The target is the T6SS immunity protein Tdi1 C-terminal domain-containing protein from Micromonosporaceae.

Target sequence, which may be one domain of the protein: MQLTKTFTDEQYARALESWAWLDLAGRKPVFTSLFGDVFLAGTDGVSYLDVIEGRLLTAVWPTGADLEASLNTEEGEDRYLLGGLALGAQARGLTLGPDQVFTFMPPPVLGGKVGLETIEVADFVMAVDIAGQIHDQVRAMPPGASINIKIA

Starting minibinder sequence: SRLERLLRELARELRRAGVSEEIIEFIIRMIRSMARPRQRPGETEEEFQRRLDRLLERMERDDPDAYPSIILRLGNGSKVVYHLATEEDLEQ

Structure prediction before any mutation:
Amino acid sequence: MQLTKTFTDEQYARALESWAWLDLAGRKPVFTSLFGDVFLAGTDGVSYLDVIEGRLLTAVWPTGADLEASLNTEEGEDRYLLGGLALGAQARGLTLGPDQVFTFMPPPVLGGKVGLETIEVADFVMAVDIAGQIHDQVRAMPPGASINIKIA
Amino acid sequence: SRLERLLRELARELRRAGVSEEIIEFIIRMIRSMARPRQRPGETEEEFQRRLDRLLERMERDDPDAYPSIILRLGNGSKVVYHLATEEDLEQ
Repeated sequence: MQLTKTFTDEQYARALESWAWLDLAGRKPVFTSLFGDVFLAGTDGVSYLDVIEGRLLTAVWPTGADLEASLNTEEGEDRYLLGGLALGAQARGLTLGPDQVFTFMPPPVLGGKVGLETIEVADFVMAVDIAGQIHDQVRAMPPGASINIKIA
Repeated sequence: SRLERLLRELARELRRAGVSEEIIEFIIRMIRSMARPRQRPGETEEEFQRRLDRLLERMERDDPDAYPSIILRLGNGSKVVYHLATEEDLEQ
């Protein structure tokens, strides 16, 4: 099973727009997990945007060879590519179009469960940009805040 | 329910603004999913909907600035504003 995807430069720019509160300057997106986590190449190595936790892990791999070696291990595939969940989604009959990723509904940043039963399919740009907007806004809020809707 | 009425209105406004059906459906599902975990153990669906309706009615009367909010900007420049309520607010 292929556990990575690529998108156009325009798709990456649009998806990462809401993540500008993280230090993304000088880092170029190169590929993603099937769940939209982004690997970014820079002069200090390859960094990892964890869209579930809303964190940038900077320079995790000093070189592309280090990245490749890491992702060729069971631990690396599971930790950074969510390989077990990807296989589970496939077993459920979920498929991804060229512009799609797996996502969790409700979103984990809003208290949703990361698990096989909550996996859905969504557009990459939409899912990742919305996750970034929510993470940016909730990171200063008390845990457990309730959300209700009022149309303004 | 008030929530479903508000969601239908939101969908119509987003559609008029040119937002794709895929994005509209994603937003609607997300909003619904954020309400569901607040249903108490043993609370019937009808009881929960009534409690949620009372909260939404109160929020409509109150100054919008009385509630913290999350604002989502969509790709066409439209925005959706979510207002936060505490568990304490839900219990009134």

All structures and outcomes here are computed predictions, and none has been tested by experiment.

## Design 1: A85→T

In the starting binder, loop residue A85 forms backbone hydrogen bonds with target S146. Threonine is predicted to be tolerated, with no clear gain, so the starting design remains the running best. The position of T85 is too uncertain to assign its contacts or explain the result.

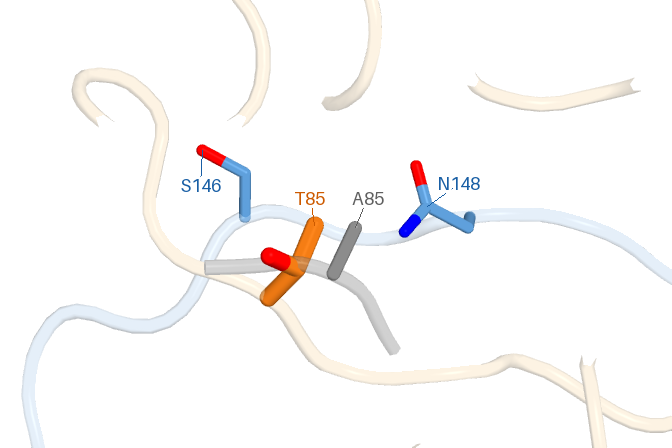
A85→T beside target S146 and N148, with the old side chain in gray, the new one in orange and target residues in blue. In every panel, a dashed line is a polar contact in that particular model; the text goes by what most predictions agree on, which may be fewer bonds.

## Design 2: R38→F

R38, in the binder's second helix, lies against target loop residue S146 and hydrogen-bonds to it. With phenylalanine, predicted affinity rises sharply, and this design becomes the running best.

F38 rests on target I147. Binder E22 gains contact with target M126, and binder M59 shifts from target N148 to I149, while binder L6 and L72 lose target I151 and Q133, respectively. An uncharged ring probably suits the surroundings of this partly hydrophobic loop better than a charged group, which is costly to withdraw from water.

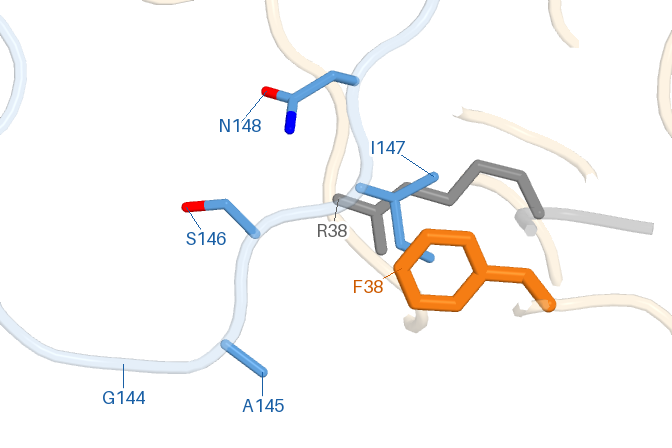
R38→F beside the target loop from G144 to N148.

## Design 3: L55→Y

In the running best, L55 of the third helix has no consistent contact with the target. Mutation to tyrosine is predicted to be highly damaging, and leucine stays. Y55 reaches target N148, but binder E22 and M59 lose their contacts with target M126 and I149. The larger ring may shift how the binder sits, at a cost that outweighs the added contact.

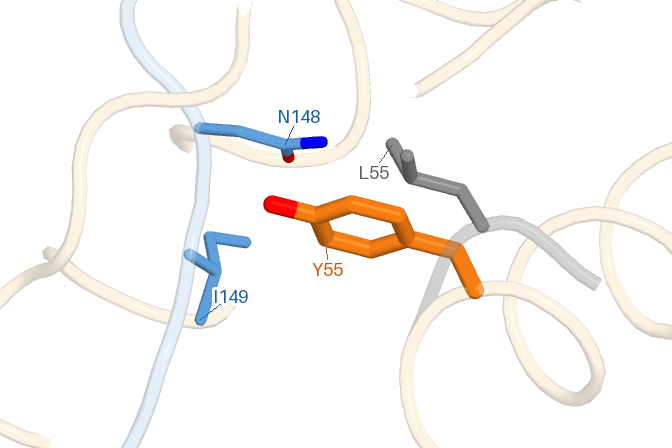
L55→Y with target N148 and I149.

## Design 4: I71→T

Binder I71, in the first strand, makes a backbone hydrogen bond to target Q137. Threonine is predicted to be advantageous and joins F38 in the running best. T71 keeps the hydrogen bond, and neighbouring binder L72 regains contact with target Q133. Threonine is smaller and more polar but retains the β-branching that suits a strand. Since its own contact is unchanged, the source of the gain is unclear.

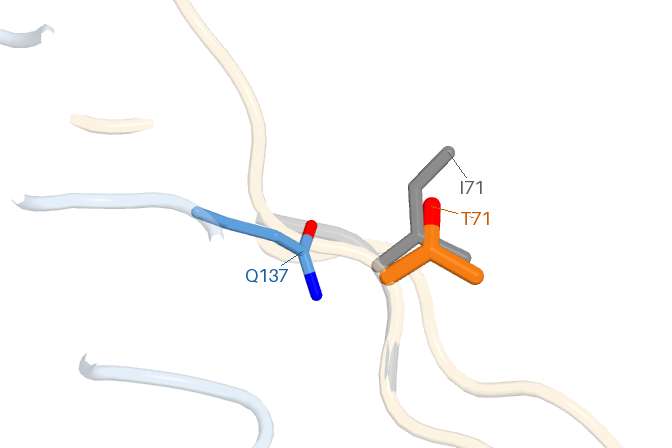
I71→T with target Q137.

## Design 5: F38→D

With T71 in place, binder F38 no longer touches the target consistently. Predicted affinity falls steeply when aspartate replaces it, so phenylalanine is retained.

D38 only grazes target S146, I147 and N148. Binder A85 gains a backbone hydrogen bond to target N148, while binder I70 loses its hydrophobic contact with target I134. Arginine and aspartate both fare much worse than phenylalanine, suggesting that this site prefers nonpolar bulk to a charge of either sign.

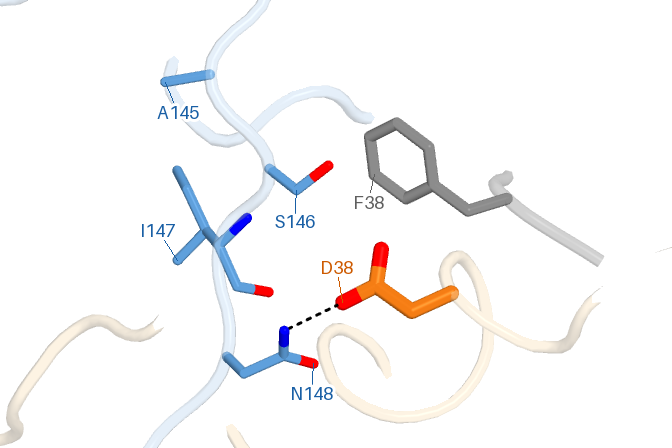
F38→D with target A145, S146, I147 and N148.

## Design 6: K79→E

This mutation reverses the charge of K79, a residue in the binder's second strand with no lasting target contact. It is predicted to be harmless but offers no benefit, and the running best is unchanged. E79 also lacks a regular partner, which may explain why either charge serves. Binder F38, L56 and V81 pick up contacts with target I147, I149 and A152, respectively, to no evident effect.

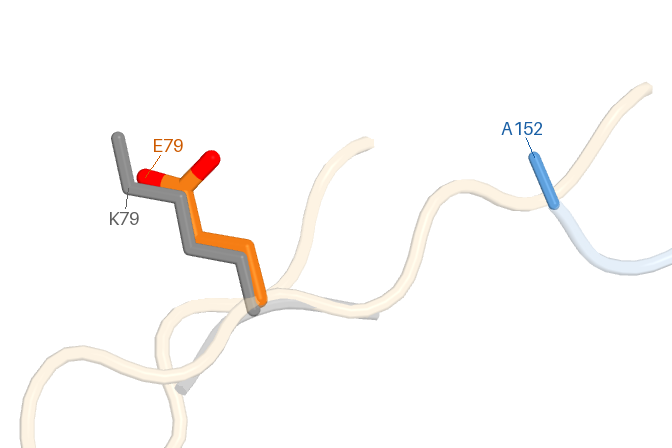
K79→E with target A152.

## Design 7: P68→D

Binder P68 sits in a loop just before the first strand and leans on target M141. Aspartate here is predicted to be very harmful and is not carried forward.

D68 still meets target M141. Binder F38 gains contact with target I147, and binder L72 loses target Q133. A carboxylate is probably a poor substitute for the nonpolar proline ring against methionine, and removing proline's backbone constraint may also loosen the loop.

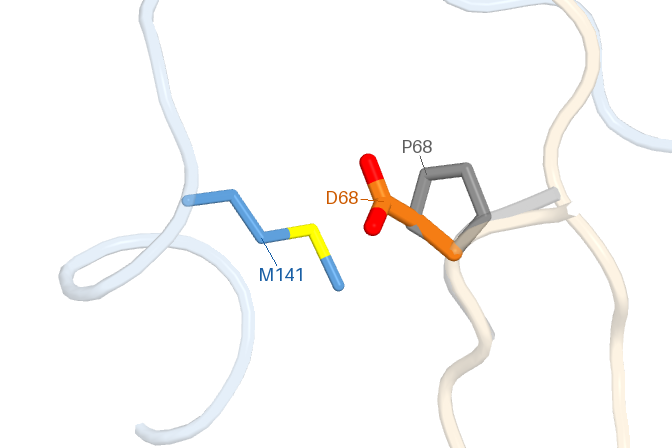
P68→D with target M141.

## Design 8: A35→F

A35, in the binder's second helix, makes only glancing contact with target I147. Predicted affinity falls with phenylalanine, and the running best keeps alanine.

F35 lies across target I147, N148 and I149. Binder F38 also gains contact with target I147, binder L56 meets target I149, and binder H83 forms a main-chain hydrogen bond with that same residue. These additions do not explain the loss, although accommodating the ring may strain the helix or the target loop.

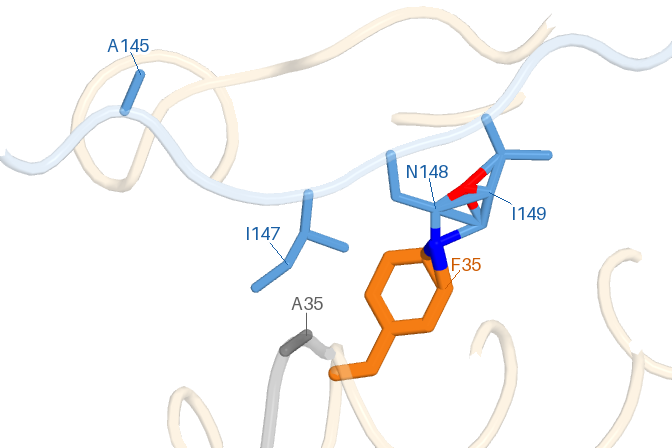
A35→F with target A145, I147, N148 and I149.

## Design 9: M30→F

From the second helix, binder M30 nestles against a hydrophobic patch formed by target M105, P107 and L110. The change to phenylalanine is predicted to be severely damaging, so methionine stays.

F30 touches the same patch and extends to target I134, and binder S33 gains target M105. However, binder E22 and L72 lose target M126 and Q133. A flexible methionine can probably adapt to this space, whereas a broad, rigid ring may displace the surrounding interface.

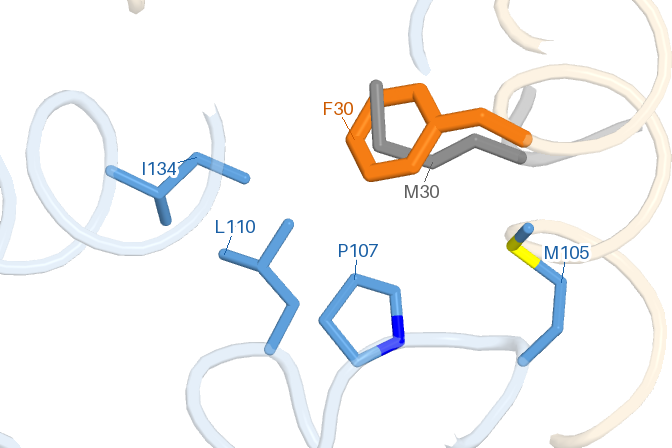
M30→F with target M105, P107, L110 and I134.

## Design 10: Y82→I

Y82, in the binder's second strand, rests against target I149. Isoleucine is predicted to be helpful, and the new running best carries it together with F38 and T71.

I82 only brushes target N148, and binder L72 loses contact with target Q133, so the contacts do not account for the improvement. One possibility is that the compact, β-branched side chain supports the binder's own strand better.

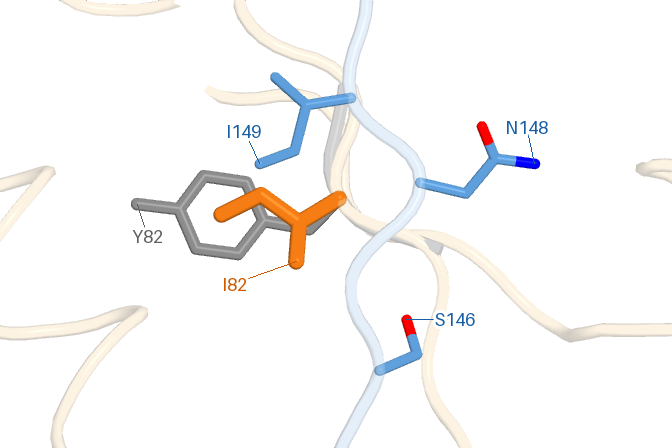
Y82→I with target S146, N148 and I149.

## Design 11: L14→F

Binder L14 belongs to the first helix and has no regular partner on the target. Phenylalanine leaves predicted affinity about level and is not adopted. F14 does not engage the target consistently either, and binder L72 loses contact with target I130. The site appears peripheral enough to accept a larger hydrophobic residue.

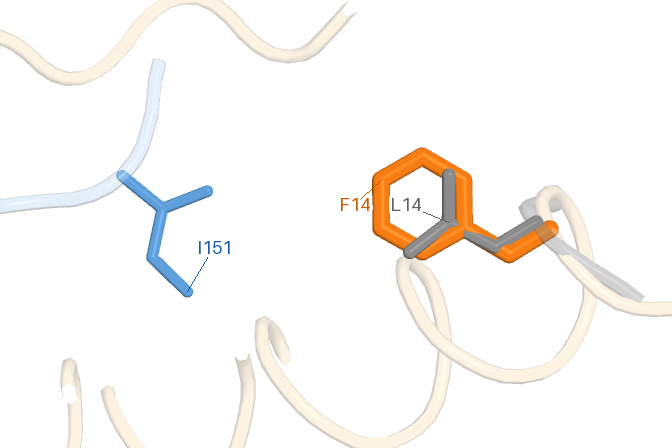
L14→F with target I151.

## Design 12: T71→I

This mutation restores the starting residue at binder position 71, where threonine makes a backbone hydrogen bond to target Q137. The reversal is predicted to be tolerated, with little change, and T71 stays in the running best. I71 makes the same bond, as expected of a main-chain interaction. Threonine's earlier advantage is not apparent alongside binder I82, so it may depend on the rest of the sequence.

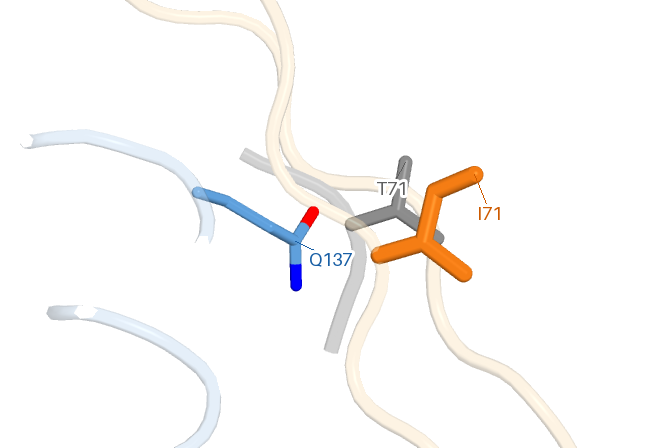
T71→I with target Q137.

## Design 13: V81→E

V81, in the binder's second strand, lightly touches target K150. Predicted affinity holds steady with glutamate, and the running best keeps valine. E81 lies against target A152 and forms a main-chain hydrogen bond with it, while binder L72 loses target I130. These changes may offset each other, or a contact at the very end of the target chain may simply contribute little.

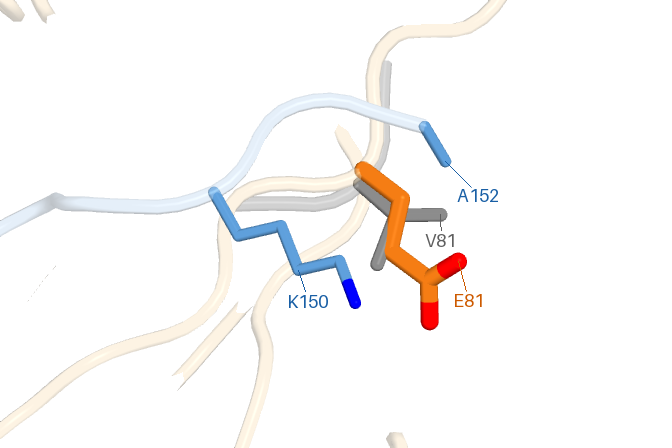
V81→E with target K150 and A152.

## Design 14: I23→L

Binder I23, in the second helix, sits against M126 on a target helix. Its isomer leucine is predicted to be harmless, without improving on the running best, and is not kept. L23 preserves the contact, suggesting that either branching pattern supplies enough hydrophobic surface for the flexible methionine.

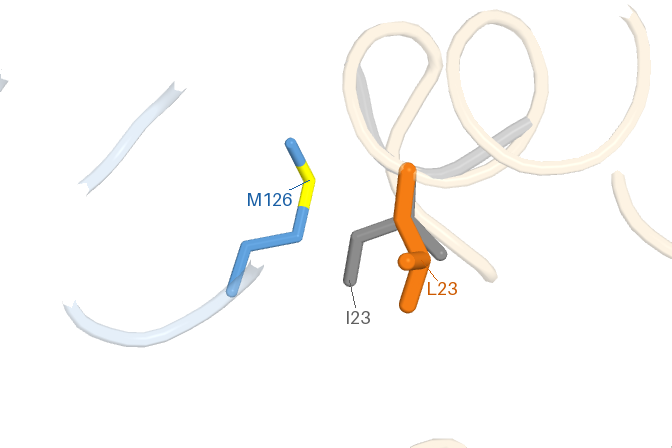
I23→L with target M126.

## Design 15: R73→S

In the binder's first strand, R73 forms a backbone hydrogen bond to target Q133. Shortening it to serine has little effect on predicted affinity, and the running best stands. S73 retains the bond, so the interaction probably needs neither the length nor the charge of arginine.

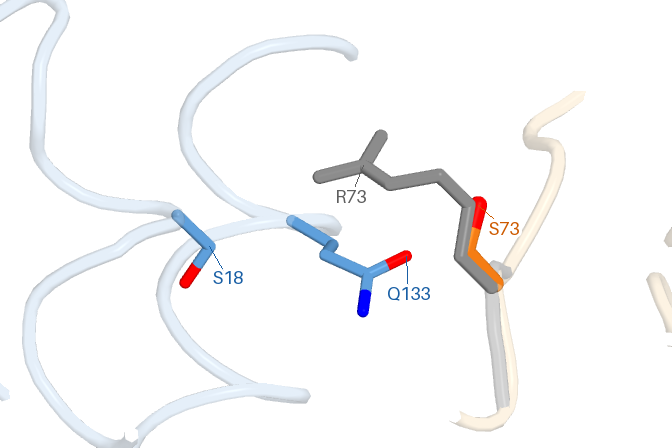
R73→S with target S18 and Q133.

## Design 16: A85→E

In the running best, loop residue A85 now just skims target G144, A145 and S146. Glutamate causes a large fall in predicted affinity, and alanine is retained.

E85 contacts target N148 and makes a backbone hydrogen bond to it, which does not itself explain the fall. Threonine is tolerated here in the starting design, so the difficulty may be a long, charged side chain beside a target loop segment that offers no opposite charge.

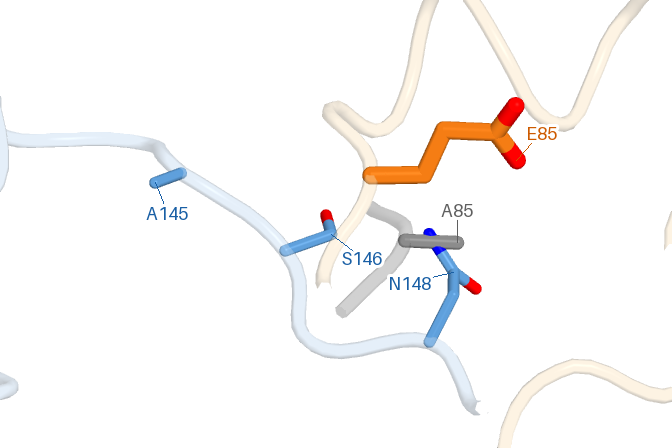
A85→E with target A145, S146 and N148.

## Design 17: R29→Y

Binder R29, in the second helix, lies along target E120 and forms a salt bridge with it. Tyrosine is predicted to be neutral, so arginine remains in the running best. Y29 hydrogen-bonds to target E120 and touches both it and target M105, while binder M30 loses target L110. The hydrogen bond and added ring contact plausibly compensate for the missing salt bridge.

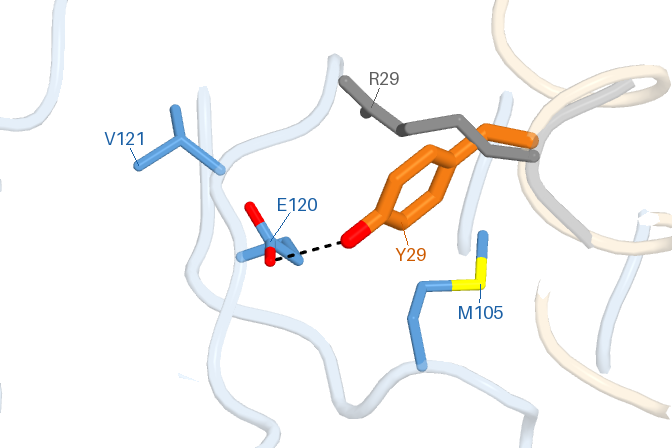
R29→Y with target M105, E120 and V121.

## Design 18: F38→W

F38, in the second helix of the running best, lacks a persistent target contact. Tryptophan is predicted to be tolerated but no better, and phenylalanine stays. W38 reaches target N148. The similar showing of the two rings supports a preference for an uncharged aromatic residue, apparently without dependence on one particular contact.

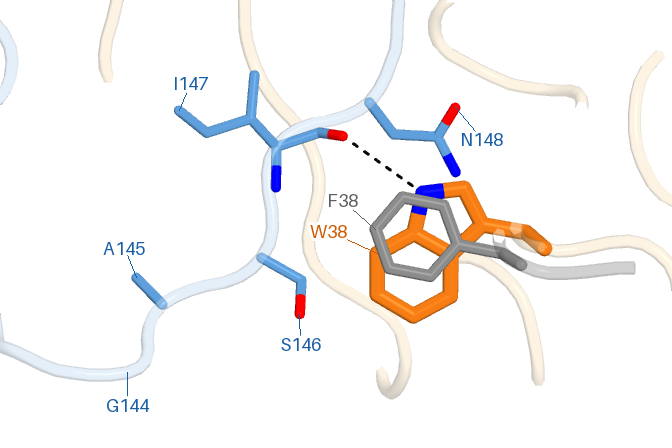
F38→W beside target residues G144 to N148.

## Overall best design

The best design is design 10, which carries R38→F + I71→T + Y82→I. Its predicted affinity is far above that of the start, and its interface is modelled with confidence.

Final sequence: SRLERLLRELARELRRAGVSEEIIEFIIRMIRSMARPFQRPGETEEEFQRRLDRLLERMERDDPDAYPSITLRLGNGSKVVIHLATEEDLEQ

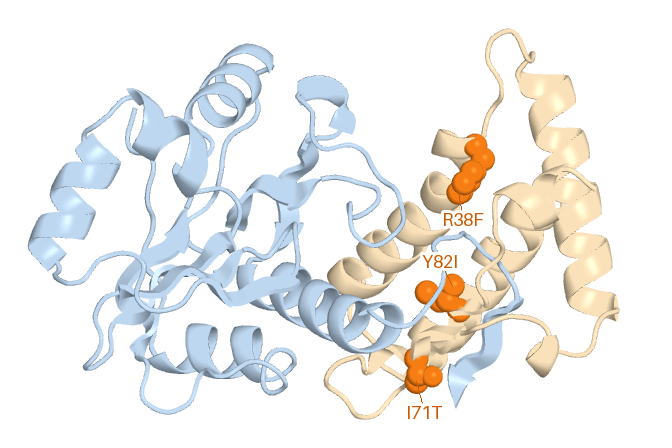
The final complex, with the target in pale blue, the binder in pale orange and the side chains of R38→F + I71→T + Y82→I as orange spheres.

## What the predictions favor

The predictions favor a largely hydrophobic interface carried by the binder's second helix and first strand. On the helix, binder I23 and F26 together cover target M105, A122, M126 and I130, while binder M30, S33 and M34 meet the target loop from M105 to L110. On the strand, binder I70 and L72 cover target I130, I134 and V138. Binder loop residues P68 and L84 add nonpolar contact with target M141. Many of these positions are never mutated, so their roles are inferred from the modelled structure.

Polar contacts allow more variety. Binder positions 71 and 73 keep their backbone hydrogen bonds to target Q137 and Q133 with each side chain tried, and either arginine or tyrosine at binder position 29 can partner target E120.

Within the binder, the predictions favor an aromatic residue at 38, isoleucine over tyrosine at 82, methionine at 30, proline at 68 and small, uncharged residues at 35 and 85. They disfavor charge at 38, acidic residues at 68 and 85, and the aromatic replacements tried at 30, 35 and 55, even though those larger side chains touch more of the target.